Researcher: The target is an AsnC/Lrp ligand binding domain-containing transcription regulator from Pseudomonadota: MQTIFVMVKCQLGKAYDVAAAAVDKLDHVSEVYSISGQHDLMMKCTLDDDMDIGHFVTSELQLIDGITDTFTLITFNAFT

The starting binder is an antibody Fv: VH: EVQLVQSGAEVKKPGASVKVSCKASGYGSTTHRIHWVRQAPGQGLEWIGGIRPLIGETFYRRKFQGRVTMTADTSTSTVYMELSSLRSEDTAVYYCARQGSGPYMSFEYWGQGTLVTVSS VL: DVQVTQSPSSLSASVGDRVTITCRSSQSVDDGYGGIDLSWYLHKPGKAPQLLIYEASTRASGVPDRFSGSGSGTDFTLTISSLQPEDFATYYCQQYDDYTFTFGQGTKVEIK

The two are predicted to dock like this:
Amino acid sequence: MQTIFVMVKCQLGKAYDVAAAAVDKLDHVSEVYSISGQHDLMMKCTLDDDMDIGHFVTSELQLIDGITDTFTLITFNAFT
Amino acid sequence: EVQLVQSGAEVKKPGASVKVSCKASGYGSTTHRIHWVRQAPGQGLEWIGGIRPLIGETFYRRKFQGRVTMTADTSTSTVYMELSSLRSEDTAVYYCARQGSGPYMSFEYWGQGTLVTVSS
Amino acid sequence: DVQVTQSPSSLSASVGDRVTITCRSSQSVDDGYGGIDLSWYLHKPGKAPQLLIYEASTRASGVPDRFSGSGSGTDFTLTISSLQPEDFATYYCQQYDDYTFTFGQGTKVEIK
């Protein structure tokens, strides 16, 4: 399993709808947070090791209505 | 290419259990939600439930709650549906199906079906 | 529980006919955040079901453009503009709501 974080920018007024759709309908999205800054949401995603990250973001996550931009943070190590 | 391959036909007696497997291959084979749908003779399609293979979360139609158990083995990309306390009305073809990509709540890929016959 | 009713239960038609099948849900299909969680399937005896339409009106990959879906709220329609020999099958609508799926009872399209 691999973990990525995706920062998501939403159309004005759409952040809640995007978050709700992601939690309800995208199996790979485990957590969604409202954040400050240039993006509106942070999504924690759990992917299988053989899953193409770029393909997931463009062909699954970005299909949610109301997303205007995404920025993917690929993780290497979990410090515990 | 996504493919779903199910285990073979089963003949069971009333009161027994049956466990049907569904092996997924191709893109997203361990990560996308898998569903079970049945069709009894002369009847329509009936959704039984689904499972998120990665985390093992399950969702069952109320009518099957308490009789159905769905499990996943992500190391083999295989999902299982076990139906207990079988009755004659459980005779049906059982299909596994996978949701398509993205936020679309539809069954894009289907297994070939497994005939389960419950007879005394 | 959501109830999904199709109409008609069966029909007879000839190759080239326009066929219309309706699907009615007991509650609104709109999910409140941009989705319309209604799909249409084709099912032939001895074969797995095949997805035709998702999101009420979007054709699945490889589905001919003679198939179209429309509707909103609680009322939806599948139209086959010019019926072909391979289209004689049973058609199902399906609604998603709150982690559960409900199929209509089916509409059998038979050769006249």
């Amino acid at each position: 399993m691999q973990t990525i974080f995706v920062m998501v920018k939403c159309q004005l007024g759409k952040a809640y709808d995007v978050a709700a759709a992601a939690v309800d309908k995208l199996d790979h999205v485990s957590e969604v947070y409202s954040i400050s800054g240039q993006h509106d949401l942070m999504m924690k995603c759990t992917l299988d090791d053989d899953m193409d990250i770029g393909h997931f973001v463009t062909s699954e996550l970005q299909l949610i209505d109301g997303i205007t931009d995404t920025f993917t943070l690929i993780t290497f190590n979990a410090f515990t | 290419e996504v493919q779903l391959v199910q285990s073979g036909a089963e003949v069971k007696k009333p009161g027994a259990s049956v466990k049907v497997s569904c092996k997924a291959s191709g893109y997203g084979s361990t990560t996308h939600r898998i569903h079970w749908v049945r069709q009894a003779p002369g009847q329509g399609l009936e959704w039984i439930g689904g499972i998120r293979p990665l985390i093992g979360e399950t969702f069952y139609r109320r009518k099957f709650q308490g009789r159905v158990t769905m499990t996943a083995d992500t190391s083999t990309s295989t999902v299982y549906m076990e139906l207990s306390s079988l009755r004659s009305e459980d005779t049906a073809v059982y299909y596994c199906a996978r949701q398509g990509s993205g936020p679309y709540m539809s069954f894009e890929y289907w297994g070939q079906g497994t005939l389960v016959t419950v007879s005394s | 529980d959501v109830q999904v009713t199709q109409s008609p239960s069966s029909l007879s038609a000839s190759v080239g006919d326009r066929v219309t099948i309706t699907c009615r849900s007991s509650q609104s299909v709109d999910d409140g955040y941009g989705g319309i969680d209604l799909s249409w399937y084709l099912h032939k005896p001895g074969k797995a079901p095949q997805l035709l339409i998702y999101e009420a009106s979007t054709r699945a990959s490889g589905v001919p453009d003679r198939f179209s879906g429309s509707g909103s709220g609680t009322d939806f329609t599948l139209t086959i503009s010019s019926l072909q020999p391979e289209d004689f099958a049973t058609y199902y609508c399906q609604q998603y709501d709150d982690y559960t799926f409900t199929f209509g009872q089916g509409t059998k399209v038979e050769i006249k």

Where does it sit?

Modeller: On a largely acidic surface including Asp24, Asp27, Asp48 and Glu60, with Lys25 among them. Every structure and binding outcome here is computed from a model, not measured. Binder residues carry H: or L: for the heavy or light chain, numbered sequentially along each; target residues have no prefix.

Researcher: Is the mutant with serine in place of H:His32 worth pursuing?

Modeller: Yes, it is predicted to bind better, and becomes the parent sequence. This CDR-H1 position loses its hydrogen bond to Glu60, but the backbones of H:Ser29 and H:Thr30 now bond to Asp48. The smaller residue may let the loop settle differently.

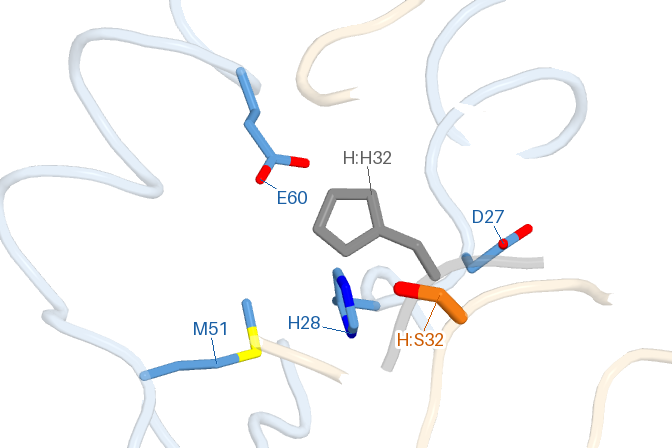
Serine (orange) in place of H:His32 (gray), with target Asp27, His28, Met51 and Glu60 in blue. Each close-up shows one of several predicted models, with close polar atoms joined by dashes; the description keeps to bonds found in a majority of the models.

Researcher: Any binding benefit from serine in place of L:Asp98?

Modeller: No predicted benefit, no harm. Neither residue at this CDR-L3 position keeps contact with the target.

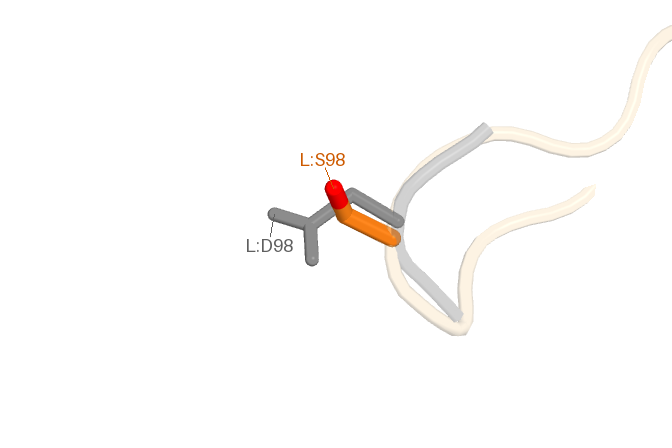
Serine in place of L:Asp98, with no target residue near enough to draw.

Researcher: Does histidine in place of L:Tyr96 make the binder less effective?

Modeller: Yes, less effective in the model. The CDR-L3 tyrosine lies against Asp24 and hydrogen-bonds to it, whereas histidine hardly reaches it. H:Arg52 also trades its Asp27 salt bridge for bonds to the target backbone.

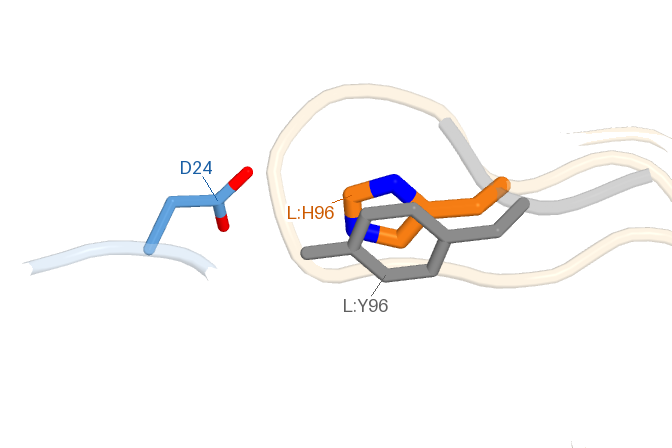
Histidine in place of L:Tyr96, with target Asp24.

Researcher: How does phenylalanine in place of L:Asp31 look?

Modeller: Unremarkable, with predicted binding about unchanged. CDR-L1 loses a salt bridge to Lys25, and the ring finds no lasting partner. New hydrogen bonds from H:Arg52 to the Val23 and Asp24 backbones may compensate.

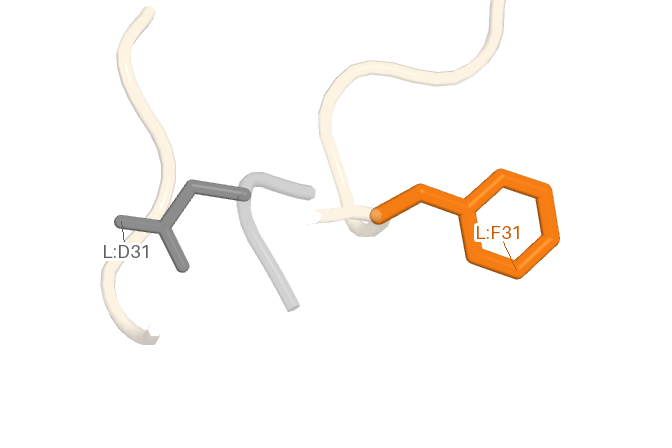
Phenylalanine in place of L:Asp31, the old binder overlaid on the new pose, with no target residue in range.

Researcher: Is alanine in place of H:Leu54 worth pursuing?

Modeller: Not for binding, which is computed to stay much the same. This CDR-H2 residue gives up most of its contact with Thr46, and H:Arg52 loses its Asp27 salt bridge, without evident cost.

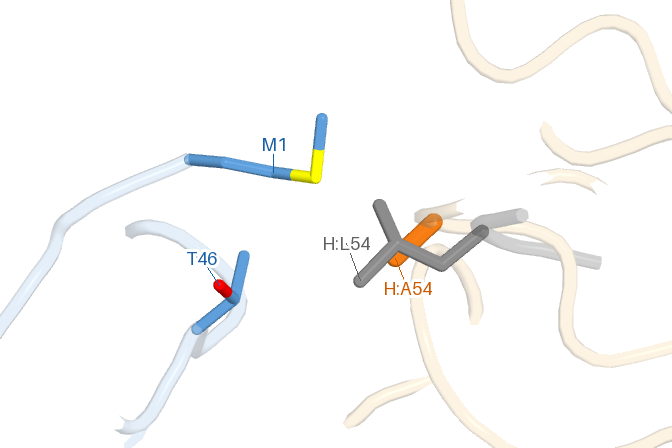
Alanine in place of H:Leu54, with target Met1 and Thr46.

Researcher: Any benefit from isoleucine in place of H:Thr31?

Modeller: Yes, a predicted benefit, and it joins H:Ser32 in the parent sequence. Threonine touches Met1 and hydrogen-bonds to His28 and Asp48. Isoleucine gives up those bonds but nestles against Met1, Asp27, His28, Thr46, Leu47 and Asp48. Broad packing seems to outweigh polar bonds at this CDR-H1 spot.

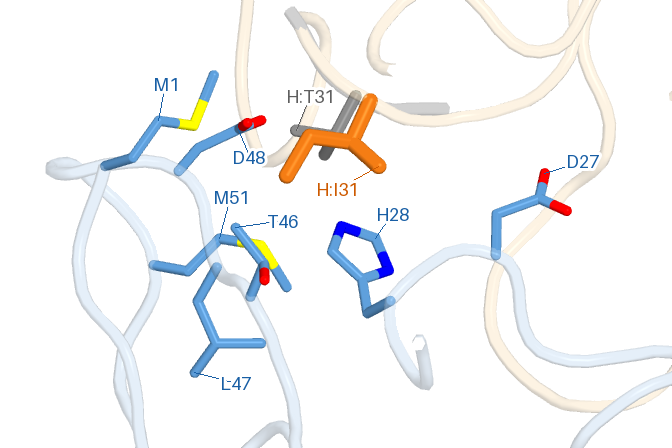
Isoleucine in place of H:Thr31, with target residues including Met1, His28, Thr46, Leu47 and Asp48.

Researcher: Does arginine in place of H:Ile31 weaken binding?

Modeller: Yes, according to the prediction. Arginine still meets Met1, His28 and Thr46 and bonds to the Asp27 backbone, but loses Leu47 and Asp48. It forms no salt bridge despite the nearby acids, and probably fits less snugly than a compact, branched side chain.

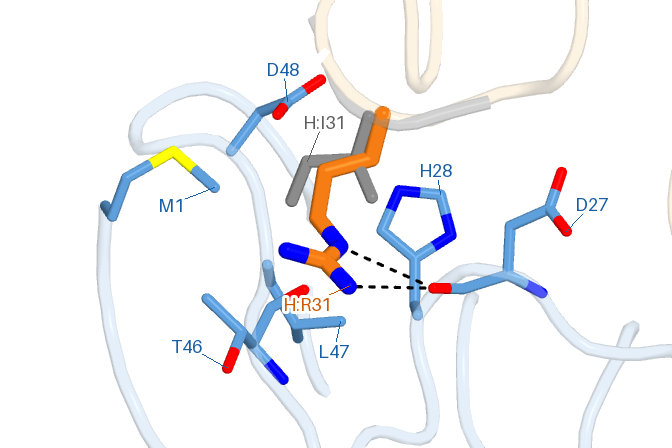
Arginine in place of H:Ile31, with target Met1, Asp27, His28, Thr46, Leu47 and Asp48.

Researcher: How does serine in place of L:Gly32 look?

Modeller: Unremarkable; modelled binding holds about level. Both residues only graze Asp17 from CDR-L1, and the loss of packing between L:Asp31 and Lys25 is tolerated.

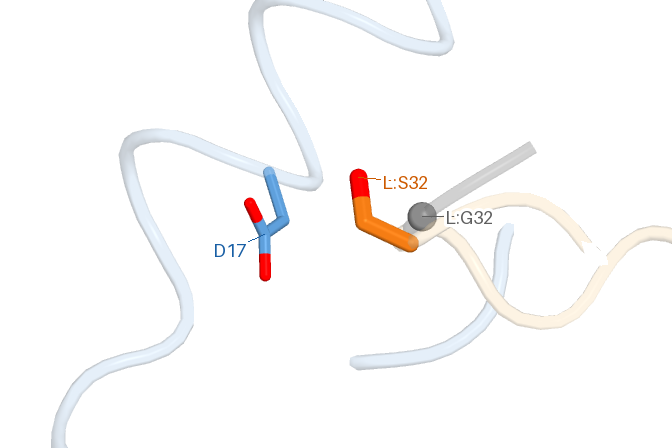
Serine in place of L:Gly32, with target Asp17.

Researcher: Is tryptophan in place of L:Asp37 worth pursuing?

Modeller: No, it is predicted to bind far worse. The CDR-L1 aspartate forms a salt bridge with Lys25, which tryptophan cannot. The mutant has no reliable modelled placement on the target, so lost charge and added bulk both remain possible causes.

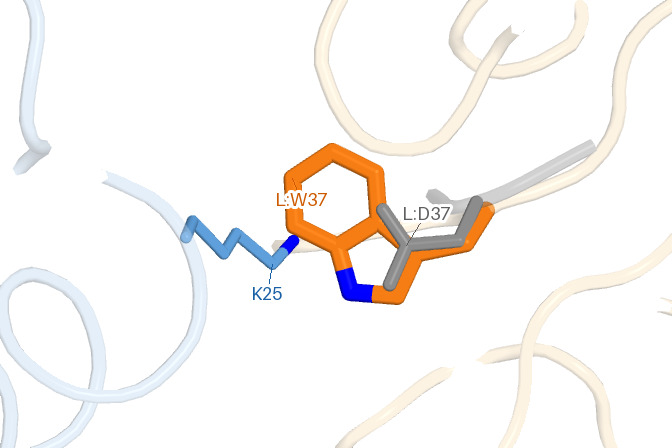
Tryptophan in place of L:Asp37, overlaid on the parent's pose, with target Lys25.

Researcher: Any benefit from leucine in place of H:Gly28?

Modeller: None; it is a predicted liability. Glycine brushes His28, Asp48, Asp50 and Met51, and leucine only Asp48. Such faint contacts explain little, though CDR-H1 may need glycine's small size or flexibility.

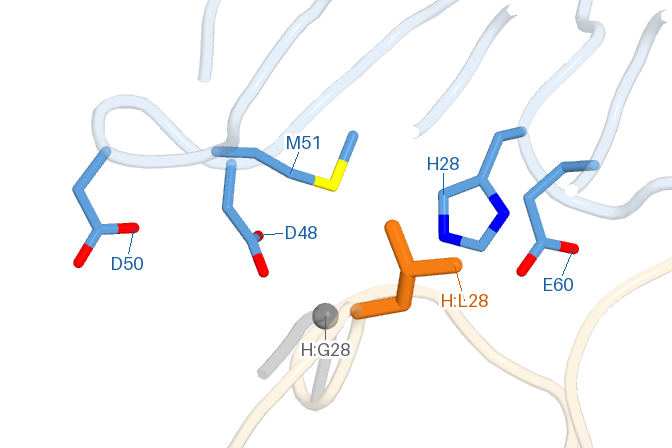
Leucine in place of H:Gly28, with target His28, Asp48, Asp50, Met51 and Glu60.

Researcher: Does histidine in place of H:Arg33 make the binder less effective?

Modeller: Yes, weaker binding is expected. This CDR-H1 arginine forms a salt bridge with Asp27 and bonds to the Asp24 backbone. Histidine, shorter and mostly neutral, loses both, though it still hydrogen-bonds to Asp27. H:Ile31 also loses part of its packing.

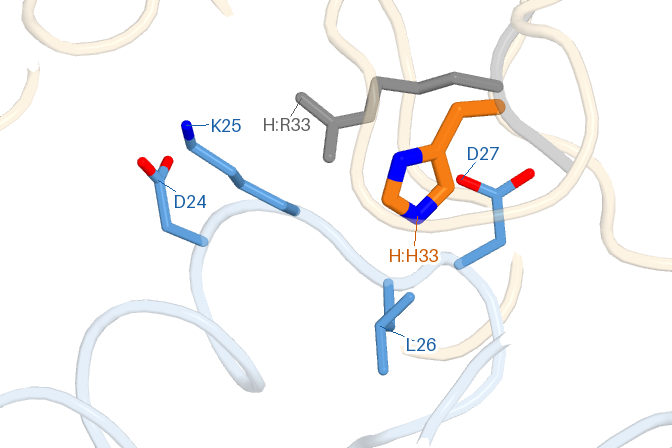
Histidine in place of H:Arg33, with target Asp24, Lys25, Leu26 and Asp27.

Researcher: How does threonine in place of H:Arg33 look?

Modeller: Poor; predicted binding deteriorates. Threonine also hydrogen-bonds to Asp27 while lacking the salt bridge and the Asp24 bond. H:Ile31 keeps its packing this time, which suggests that arginine's own charge and reach matter.

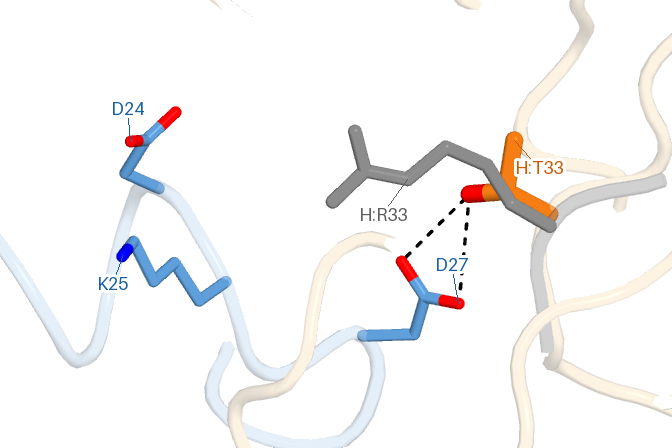
Threonine in place of H:Arg33, with target Asp24, Lys25 and Asp27.

Researcher: Is aspartate in place of H:Ile31 worth pursuing?

Modeller: No, computed binding is far worse. Isoleucine's broad packing gives way to contact with His28 and Met51, and H:Ser29 and H:Thr30 lose their backbone bonds to Asp48. Repulsion from Asp27 and Asp48 plausibly displaces the loop.

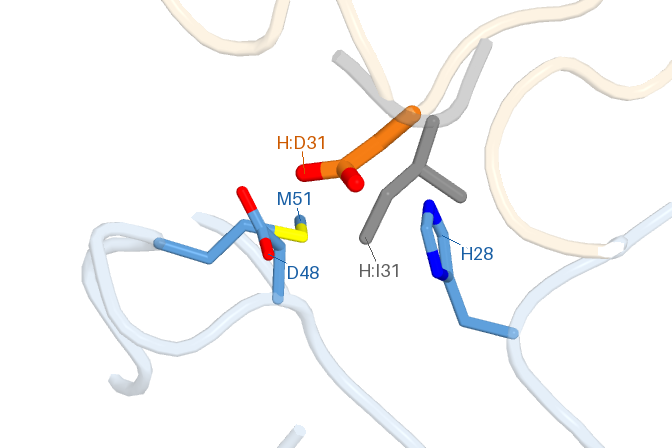
Aspartate in place of H:Ile31, the old binder overlaid on the new pose, with target His28, Asp48 and Met51.

Researcher: Any benefit from glutamate in place of L:Tyr99?

Modeller: Neither benefit nor harm is predicted. The CDR-L3 tyrosine only skims Val23 and Asp24, so little seems lost when glutamate makes no consistent contact.

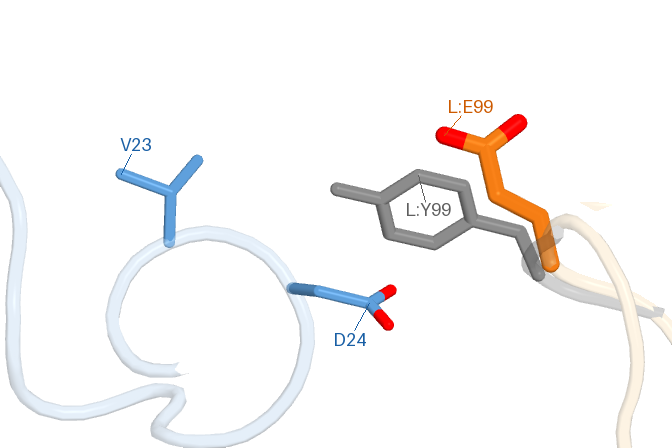
Glutamate in place of L:Tyr99, with target Val23 and Asp24.

Researcher: Does glutamine in place of L:Tyr96 weaken binding?

Modeller: Yes, in the model it does. The packing and hydrogen bond with Asp24 disappear, and H:Ile31 loses its hold on Asp27, Leu47 and Asp48. As with histidine, a polar group apparently cannot substitute for tyrosine's long aromatic reach.

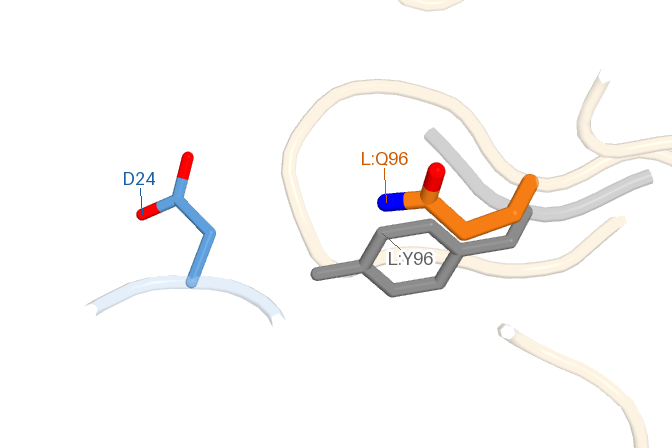
Glutamine in place of L:Tyr96, with target Asp24.

Researcher: How does glycine in place of H:Arg52 look?

Modeller: Very poor; predicted binding deteriorates sharply. CDR-H2 loses its Asp27 salt bridge and the binder sits differently, with glycine just grazing Tyr16. That bridge also disappears, harmlessly, with alanine in place of H:Leu54, so arginine probably does more to hold the pose than supply that bond.

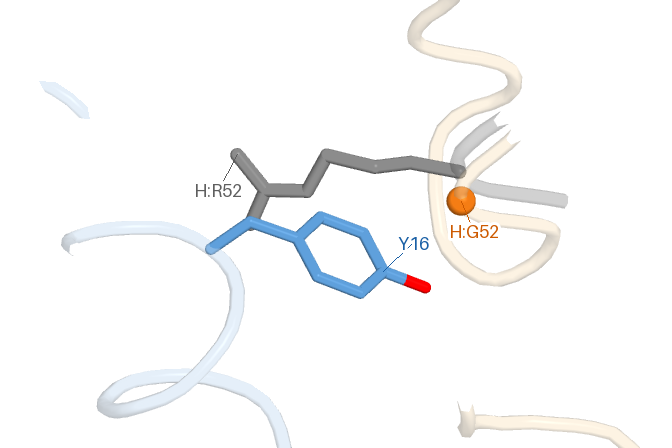
Glycine in place of H:Arg52, the old binder overlaid on the new pose, with target Tyr16.

Researcher: Is isoleucine in place of H:Thr30 worth pursuing?

Modeller: Not for binding; the prediction is essentially unchanged. Both residues touch Met1 and bond to Asp48 through the CDR-H1 backbone. Isoleucine's extra packing against Asp48 brings no clear gain.

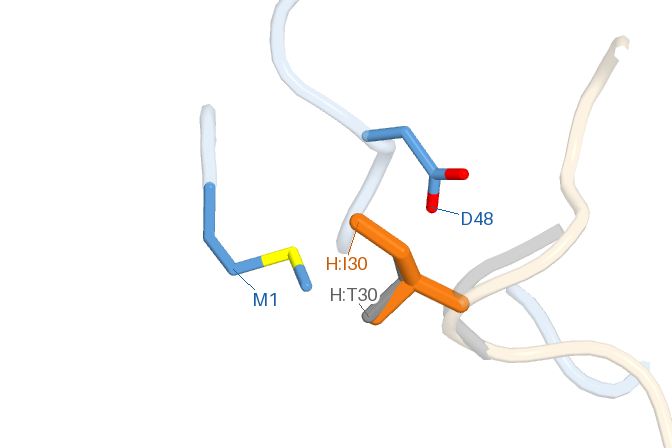
Isoleucine in place of H:Thr30, with target Met1 and Asp48.

Researcher: Which design is best overall?

Modeller: The one with serine in place of H:His32 and isoleucine in place of H:Thr31: VH: EVQLVQSGAEVKKPGASVKVSCKASGYGSTISRIHWVRQAPGQGLEWIGGIRPLIGETFYRRKFQGRVTMTADTSTSTVYMELSSLRSEDTAVYYCARQGSGPYMSFEYWGQGTLVTVSS VL: DVQVTQSPSSLSASVGDRVTITCRSSQSVDDGYGGIDLSWYLHKPGKAPQLLIYEASTRASGVPDRFSGSGSGTDFTLTISSLQPEDFATYYCQQYDDYTFTFGQGTKVEIK

It is predicted to bind far better than the start, with moderate confidence in the modelled interface.

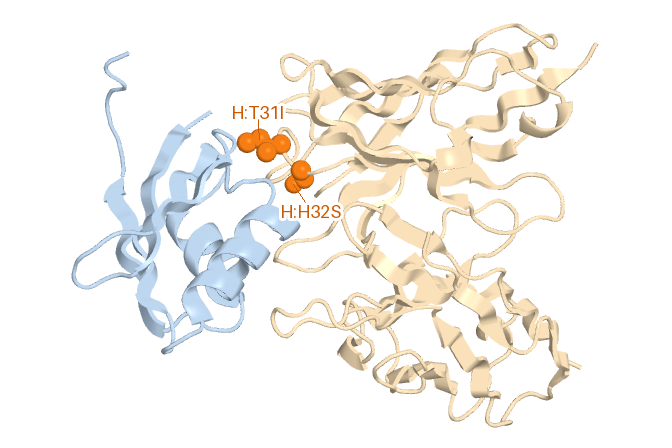
The final complex, target pale blue and binder pale orange, with H:Ile31 and H:Ser32 as orange spheres.

Researcher: What does this target want from a binder?

Modeller: The predictions favor a branched hydrophobic side chain at H:Ile31, with small residues at H:Gly28 and H:Ser32, in a loop whose backbone meets Asp48. They favor long, positive side chains at H:Arg33 and H:Arg52 facing Asp27, the ring and hydroxyl of L:Tyr96 at Asp24, and the acidic L:Asp37 opposite Lys25. H:Pro103 rests against Lys25, Leu26, Leu63 and Ile64, and L:Tyr33 against the helix around Ala21, though no mutant tests either.

H:Thr30, H:Leu54, L:Asp31, L:Gly32, L:Asp98 and L:Tyr99 each tolerate the change tried. The predictions argue against either charge at H:Ile31, bulk at H:Gly28 or L:Asp37, and shorter replacements for the two arginines or L:Tyr96.